User: The target is a bacterial heme-binding protein: MDTLKVKTIHEITFAAAEQLLQFGLKEATKKDLKLSIAIVDRAGQLIAFARMDGASIVTVDVAIGKAKTGAYLQAPSKVFEDFINNGAPSMATTPGILPLQGGVPIIYNNEVIGAVGVSGSTGDSDNEMATNIAKAF
The starting antibody Fv is: VH: EVQLQQSGAELVKPGASVKLSCTASGFLLRFYEMHWVKQRPEKGLEWIGRIFPKFGFTKYDPKFQDKATITADTSSNTAYLQLSSLTSEDTAVYYCAGEYYYDMDYWGQGTTLTVSS VL: DIQMTQSPASLSASVGETVTITCRASGNVGSKVAWYQQKQGKSPQLLVYNAKFLADGVPSRFSGSGSGTQYSLKINSLQPEDFGSYYCQHYLSQIYTFGGGTKLEIK

The predicted pose of the binder on its target:
Amino acid sequence: MDTLKVKTIHEITFAAAEQLLQFGLKEATKKDLKLSIAIVDRAGQLIAFARMDGASIVTVDVAIGKAKTGAYLQAPSKVFEDFINNGAPSMATTPGILPLQGGVPIIYNNEVIGAVGVSGSTGDSDNEMATNIAKAF
Amino acid sequence: EVQLQQSGAELVKPGASVKLSCTASGFLLRFYEMHWVKQRPEKGLEWIGRIFPKFGFTKYDPKFQDKATITADTSSNTAYLQLSSLTSEDTAVYYCAGEYYYDMDYWGQGTTLTVSS
Amino acid sequence: DIQMTQSPASLSASVGETVTITCRASGNVGSKVAWYQQKQGKSPQLLVYNAKFLADGVPSRFSGSGSGTQYSLKINSLQPEDFGSYYCQHYLSQIYTFGGGTKLEIK
Repeated sequence: MDTLKVKTIHEITFAAAEQLLQFGLKEATKKDLKLSIAIVDRAGQLIAFARMDGASIVTVDVAIGKAKTGAYLQAPSKVFEDFINNGAPSMATTPGILPLQGGVPIIYNNEVIGAVGVSGSTGDSDNEMATNIAKAF
Repeated sequence: EVQLQQSGAELVKPGASVKLSCTASGFLLRFYEMHWVKQRPEKGLEWIGRIFPKFGFTKYDPKFQDKATITADTSSNTAYLQLSSLTSEDTAVYYCAGEYYYDMDYWGQGTTLTVSS
Repeated sequence: DIQMTQSPASLSASVGETVTITCRASGNVGSKVAWYQQKQGKSPQLLVYNAKFLADGVPSRFSGSGSGTQYSLKINSLQPEDFGSYYCQHYLSQIYTFGGGTKLEIK
């Protein structure tokens, strides 16, 4: 039996990422929120991004960083935020991680295929929005 | 369909240990925080602790720190609760519950543990 | 350790009535409060998270509210399937603490 030298993985397409982005922008508008929304692939590379008018400049890198964190952890960024705030502050030094809630993996057939990042509101609101966008897939 | 299937009822003697299991299907355990909850009729629900299996991070209620050990095996998609030095106060139903996006939004069916001499 | 004091311990109501269950936290929990329903012989199910957001599939007749130390679960237009036990729970500081529960009986 030959050793497996490659594996097959799923990646989110740009078309799907753009549909998720548009869903998020519509939901933000309904809630009168001014957000930055980022969609990345499973490697954390940016596929789609929008900064709404009225979202502050800091939300750009924060939304992208949250999305990257969701992809890198293959878990919600909230997991790291919760642990850091509750007795594990050294986890904040993990390279490439932005441990702020609002980064959420997109799941397909039990596989992380990308992630969403949202910034511009409260942490709980950002995380709810990112979650709703990811679940719309 | 997402499901958490728990091991069957256990009858054990005081002073022994027991290891309860919770196997996930329809999702990969590594994406969920897994909680264990104890229920005695007179005490309601009591949180024991949780694990995030991908990283092995655990947290326990101090009341259970020396009683319970939570582990997980992501290759078998199974979480475990080990209870040591069993007494009659450990007689209860034990639930596993998964948390990914919200609080404990997926629950197993419960395992009845009876500690009797 | 922040405790949750839940009231009432039991409640009897008729189909179509509106009921409210309350929880008082011994300290500010920053809206990190959830509500669970447990029907007789079944596992608990999440109804509300972060004090006010409904979990997936939960009917809109349920609503959560509160802030600081006071939180409530309201059930409008009570249905026969709503009987059972209800638990509040906080999760501030990564410690999850349940209230004592409320048994809701339908007349």
Where do they meet?

Expert: Numbering is sequential along each chain; binder residues carry VH or VL, and all others are the target's. VH CDR-H2 covers a largely helical, hydrophobic patch of L73, A75, V79, F80, F83 and M91, beside acidic D82. VH F31 meets I107, N110 and V112, while CDR-H3 and VL face a helix bearing D124, E128, T131 and K135. Every structure and binding effect here is computed, not measured.

User: Does VH F55→Y + VH Y100→T gain or lose affinity against the starting design, our first template?

Expert: It loses predicted affinity. VH F55 rests against L73 and F80, where a hydroxyl may be unwelcome, while VH Y100 only grazes P105 and I107. The variant cannot be placed reliably, and neither edit can be singled out.

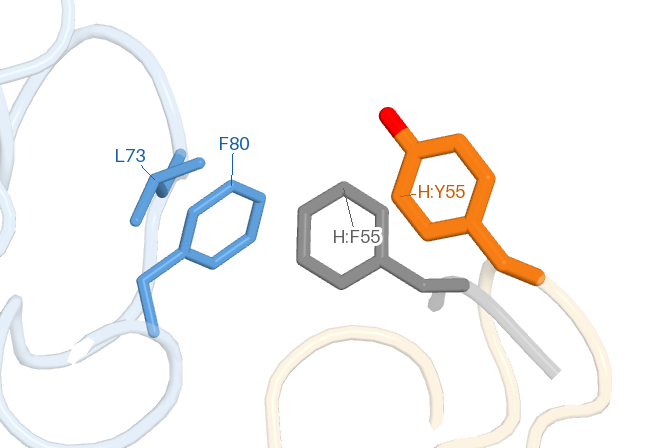
VH F55→Y overlaid on the template's pose near L73 and F80, with the old side chain gray, the new one orange and target residues blue. These views use one predicted model apiece and draw its polar contacts as dashes; the text counts only contacts that most of the models share.

User: Does VH K54→S + VH Y102→A compromise binding?

Expert: Yes, it compromises predicted binding, leaving no dependable pose. VH K54 only brushes L73 and Q74, but VH Y102 lies against T131 and hydrogen-bonds to K135. Losing that ring is a plausible cause, though not an isolated one.

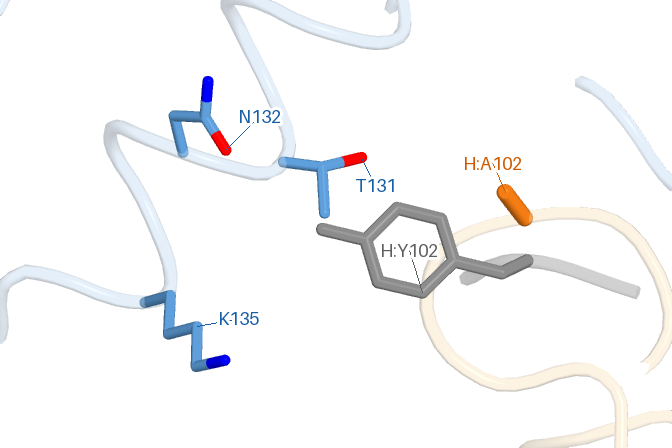
VH Y102→A beside T131, N132 and K135.

User: Any binding benefit from VH Y101→R + VL D56→E?

Expert: None; it is a predicted liability, with an uncertain pose. VH Y101 leans on T131 and K135, and VL D56 forms a salt bridge with K135. Arginine brings positive charge toward that lysine, while glutamate lengthens its acidic partner. Either could hurt.

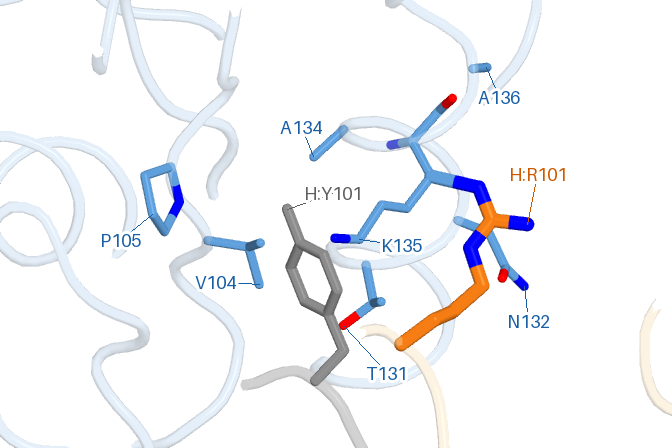
VH Y101→R with nearby residues including P105, T131 and K135.

User: How does VH Y101→R alone affect recognition?

Expert: Predicted recognition suffers, so this edit is harmful even with VL D56 intact. No trustworthy pose emerges, but a neutral ring probably suits the surface at T131 and K135 better than another positive charge.

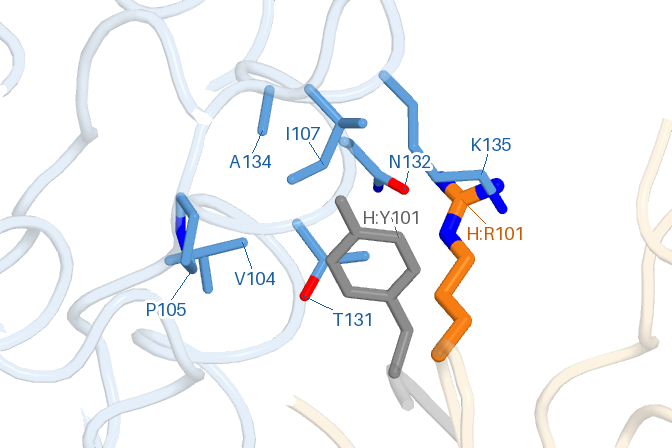
VH Y101→R overlaid on the template's pose near I107, T131 and K135.

User: Would you expect VH R50→I + VH F57→W to loosen the binder's hold?

Expert: Yes, the modelled hold loosens. Both original residues touch F83, and VH F57 also reaches M91. Tryptophan may be too bulky there, but the paired edits and an unresolved pose leave the cause open.

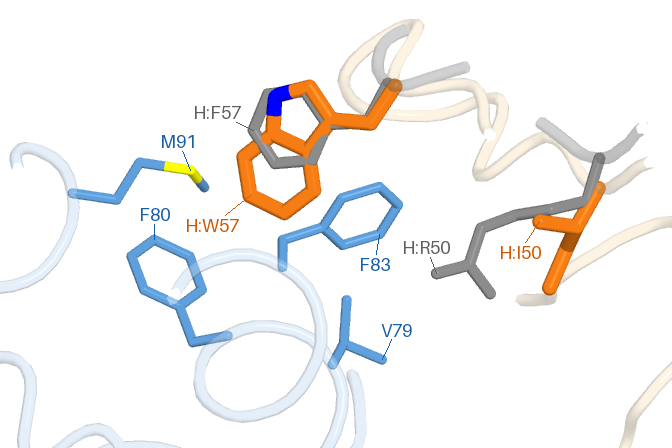
VH R50→I + VH F57→W beside V79, F80, F83 and M91.

User: Does VH L28→A + VH Y102→F gain or lose affinity?

Expert: It gains predicted affinity, and both edits enter the template. VH A28 still touches N110 and adds a backbone hydrogen bond to it. VH R30 now bonds to the N110 backbone, and VH K54 settles against Q74. VH F102 gives up the tyrosine's contacts with T131 and K135 and finds no steady partner. A smaller VH residue 28 may let its loop sit closer, though this trial does not separate the edits.

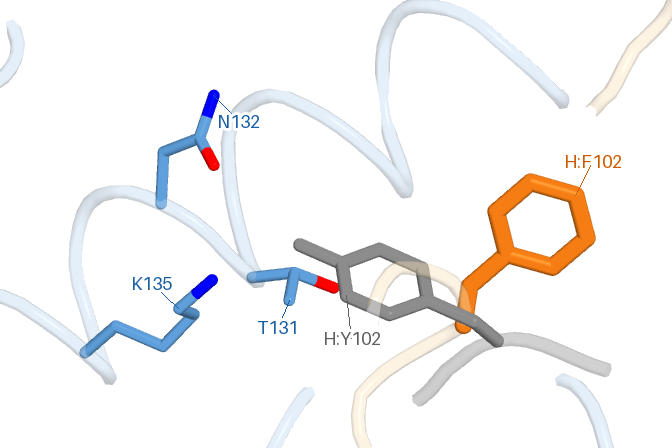
VH Y102→F beside T131, N132 and K135.

User: Does VH F52→Y + VH F55→L compromise binding relative to this template?

Expert: Yes, predicted binding falls sharply, and the binder has no clear placement. In the template, VH F52 covers A75 and V79, and VH F55 covers L73, V79 and F80. Either the added hydroxyl or the swap of a flat ring for branched leucine could disturb this hydrophobic fit.

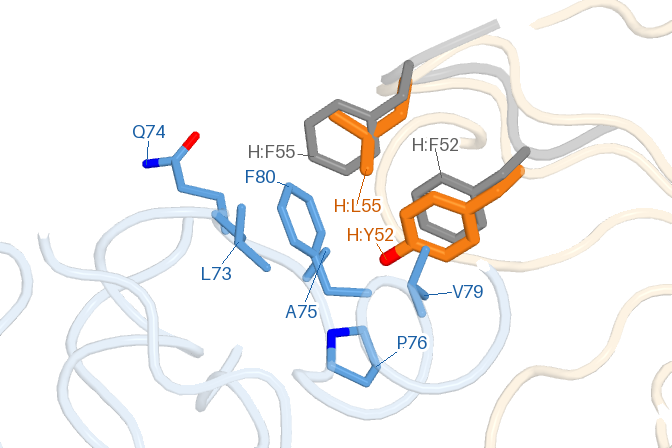
VH F52→Y + VH F55→L around L73, A75, V79 and F80.

User: Any benefit from VH Y100→L + VL G30→K?

Expert: Yes, a predicted benefit, and both edits are carried forward. VH L100 drops the tyrosine's contact with I107, and VL residue 30 has no lasting contact before or after. Elsewhere, VH F52 gains P76, VH F55 gains A75 and VH F102 gains N132, while VH Y101 loses V104 and a hydrogen bond to the P105 backbone. The gain looks indirect, perhaps a reseating of the loops, and cannot be assigned to either edit.

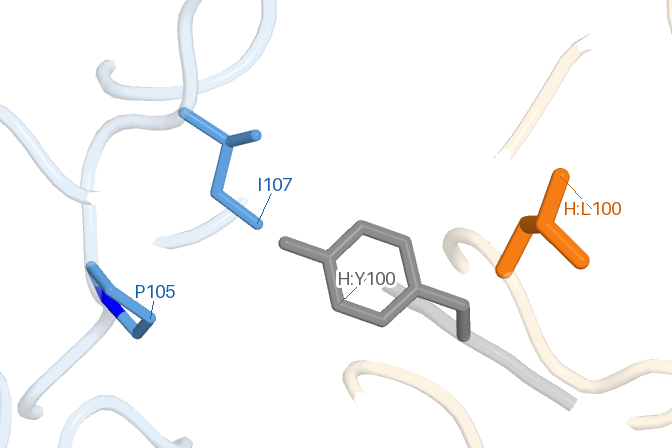
VH Y100→L beside P105 and I107.

User: Could you help me understand how VH F55→S + VH F102→S affects recognition?

Expert: Modelled recognition suffers badly. VH F55 spans L73, A75, V79 and F80, and VH F102 lies along E128, T131 and N132. Small, polar serines probably cannot fill those spaces, and the variant has no convincing pose.

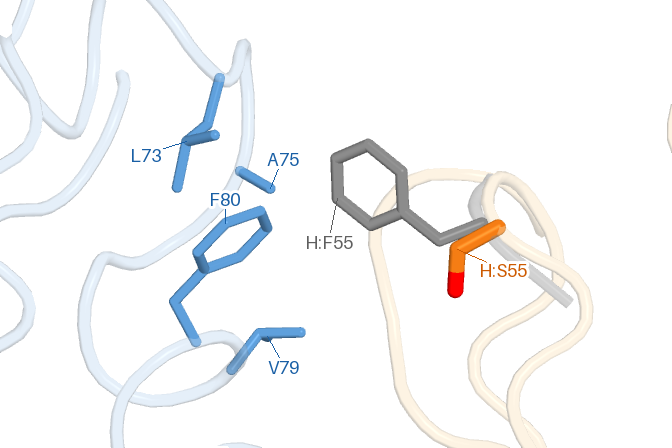
VH F55→S overlaid on the template's pose near L73, A75, V79 and F80.

User: Would VH F57→I loosen the hold?

Expert: Yes, it is predicted to loosen. The phenylalanine reaches V79, F80, F83 and M91, whereas isoleucine keeps only F83. VH F52 also loses A75, VH F55 loses L73, and VH R30 loses its bond to N110. Being hydrophobic seems insufficient here without the ring's reach and shape.

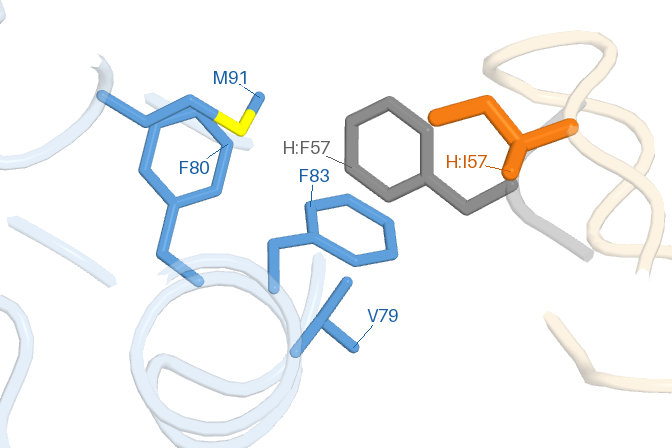
VH F57→I beside V79, F80, F83 and M91.

User: Does VH F57→M + VL Y49→V gain or lose affinity?

Expert: It loses a great deal of predicted affinity. Methionine likewise retains only F83. VL Y49, a framework residue, touches and hydrogen-bonds to E128, and valine does neither. New contacts from VL N50 to D124 and VL S93 to N86 apparently do not compensate, and both edits may contribute to the loss.

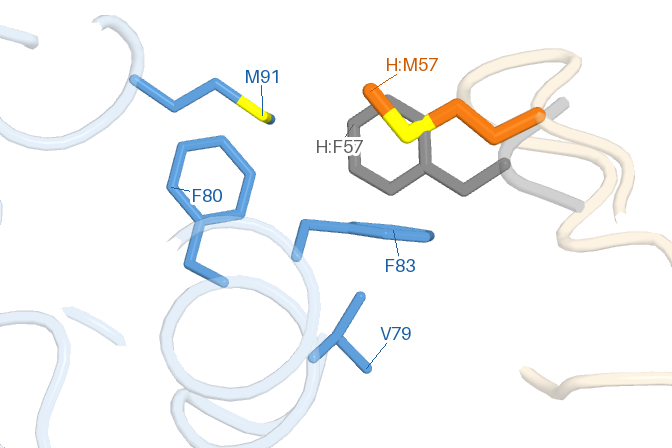
VH F57→M beside V79, F80, F83 and M91.

User: Does VH R50→L compromise binding?

Expert: No, predicted binding about matches the template, which stays unchanged. Leucine gives up the arginine's salt bridge with D82, and the binder also loses contacts from VH R30 to N110 and VH F52 to A75. However, acidic VH E33 no longer sits close to D82, VH F55 gains F83, and VL N50 gains D124. These changes may cancel out.

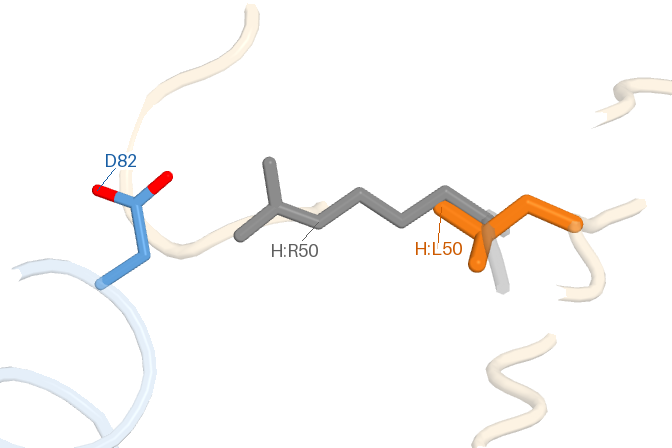
VH R50→L beside D82.

User: Any benefit from VH T58→V + VH F102→L?

Expert: None; it is a large predicted liability. VH T58 only skims F83, and valine makes no steady contact. VH L102 keeps E128 but loses T131 and N132, while VH F57 slips off F80. The missing ring is a likely contributor, though valine could also disturb CDR-H2.

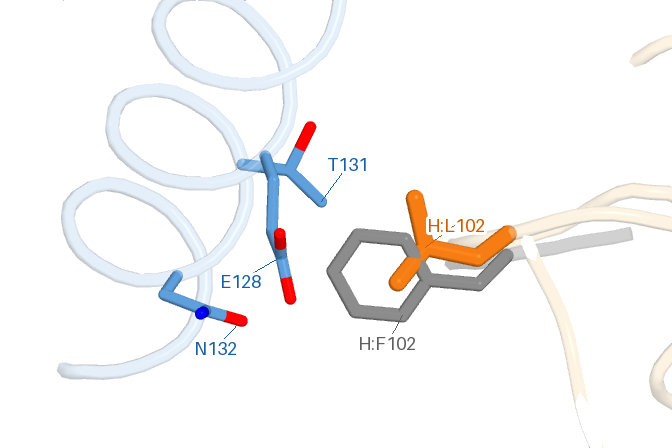
VH F102→L beside E128, T131 and N132.

User: What does VH F52→P + VH Y101→H do to recognition?

Expert: Predicted recognition suffers severely, with no reliable pose. Proline removes the ring covering A75, P76 and V79 and constrains the backbone. Histidine offers T131 and K135 a smaller, more polar ring. Either change could account for the loss.

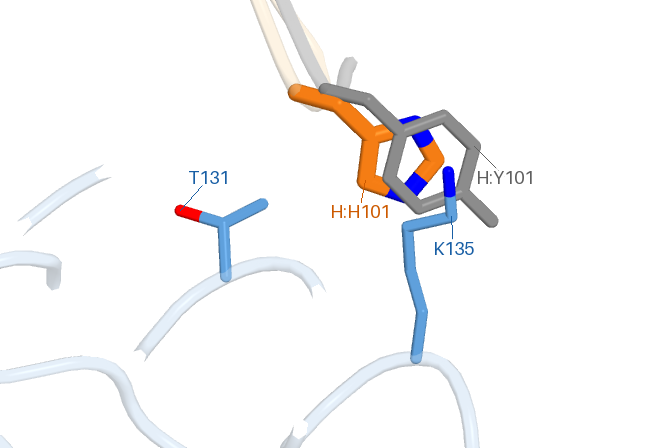
VH Y101→H beside T131 and K135.

User: Would you expect VH E33→Y to loosen the hold?

Expert: No, the predicted hold tightens greatly, and this variant becomes the template. The glutamate puts negative charge close to D82. Tyrosine removes that charge, hydrogen-bonds to D82 and rests against V79, while VL Q94 gains a hydrogen bond to the D82 backbone. This single edit seems to turn repulsion into attraction, with a side chain suited to the border between hydrophobic and acidic surface.

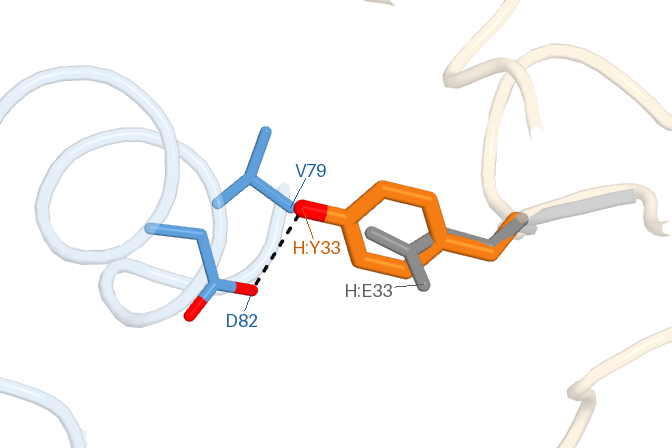
VH E33→Y beside V79 and D82.

User: Does VH F31→L + VH F52→Y gain or lose affinity?

Expert: Neither; predicted affinity is roughly conserved, and the template stays. VH L31 keeps I107 and N110 but loses V112, VH Y52 keeps A75 and V79 but loses P76, and VH K54 leaves Q74. The retained packing appears sufficient.

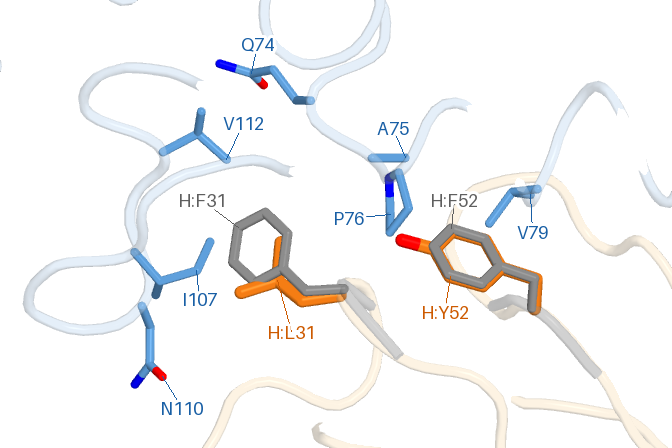
VH F31→L + VH F52→Y with A75, P76, V79, I107, N110 and V112.

User: Does VH F52→Y alone compromise binding?

Expert: No, it about matches the template in predicted binding and is not carried forward. Tyrosine covers A75, P76 and V79 just as phenylalanine does. This points toward VH F55→L as the trouble in their earlier pairing, although the template differs between the trials.

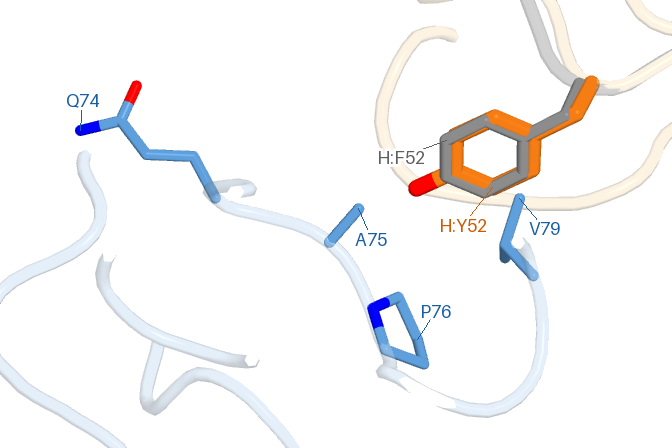
VH F52→Y beside Q74, A75, P76 and V79.

User: Which design is best overall?

Expert: The one carrying VH L28→A + VH E33→Y + VH Y100→L + VH Y102→F + VL G30→K. It is predicted to bind far better than the start, with a confidently modelled interface.
Its sequence is: VH: EVQLQQSGAELVKPGASVKLSCTASGFALRFYYMHWVKQRPEKGLEWIGRIFPKFGFTKYDPKFQDKATITADTSSNTAYLQLSSLTSEDTAVYYCAGELYFDMDYWGQGTTLTVSS VL: DIQMTQSPASLSASVGETVTITCRASGNVKSKVAWYQQKQGKSPQLLVYNAKFLADGVPSRFSGSGSGTQYSLKINSLQPEDFGSYYCQHYLSQIYTFGGGTKLEIK

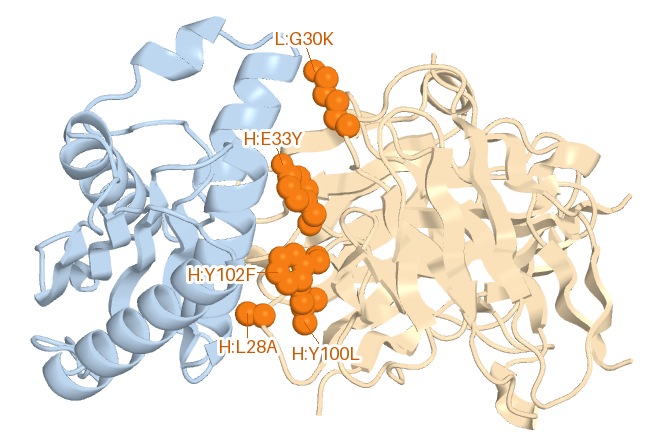
The whole final complex, with the target pale blue, the binder pale orange and side chains that differ from the start as orange spheres.

User: What does this target want from a binder?

Expert: The predictions favor aromatic rings over the hydrophobic patch from L73 to F83: phenylalanine at VH 55 and VH 57, and phenylalanine or tyrosine at VH 52. The clearest gain comes from tyrosine at VH 33, which serves both V79 and D82. Along the helix from D124 to K135, they favor VH Y101 and VH F102, accompanied by VL F53 against E128 and salt bridges from VL K32 to D124 and VL D56 to K135.

Near N110, the favored design has a small VH A28, hydrogen bonds involving the backbone, and a hydrophobic residue at VH 31. The edits at VH 28, VH 100, VH 102 and VL 30 are supported only in pairs, and the VH R50 salt bridge looks dispensable in the template where it is tested.

The predictions argue against an acid at VH 33, arginine at VH 101 and isoleucine at VH 57. Paired trials also caution against replacing the rings at VH 55, VH 57 or VH 102 with non-aromatic side chains.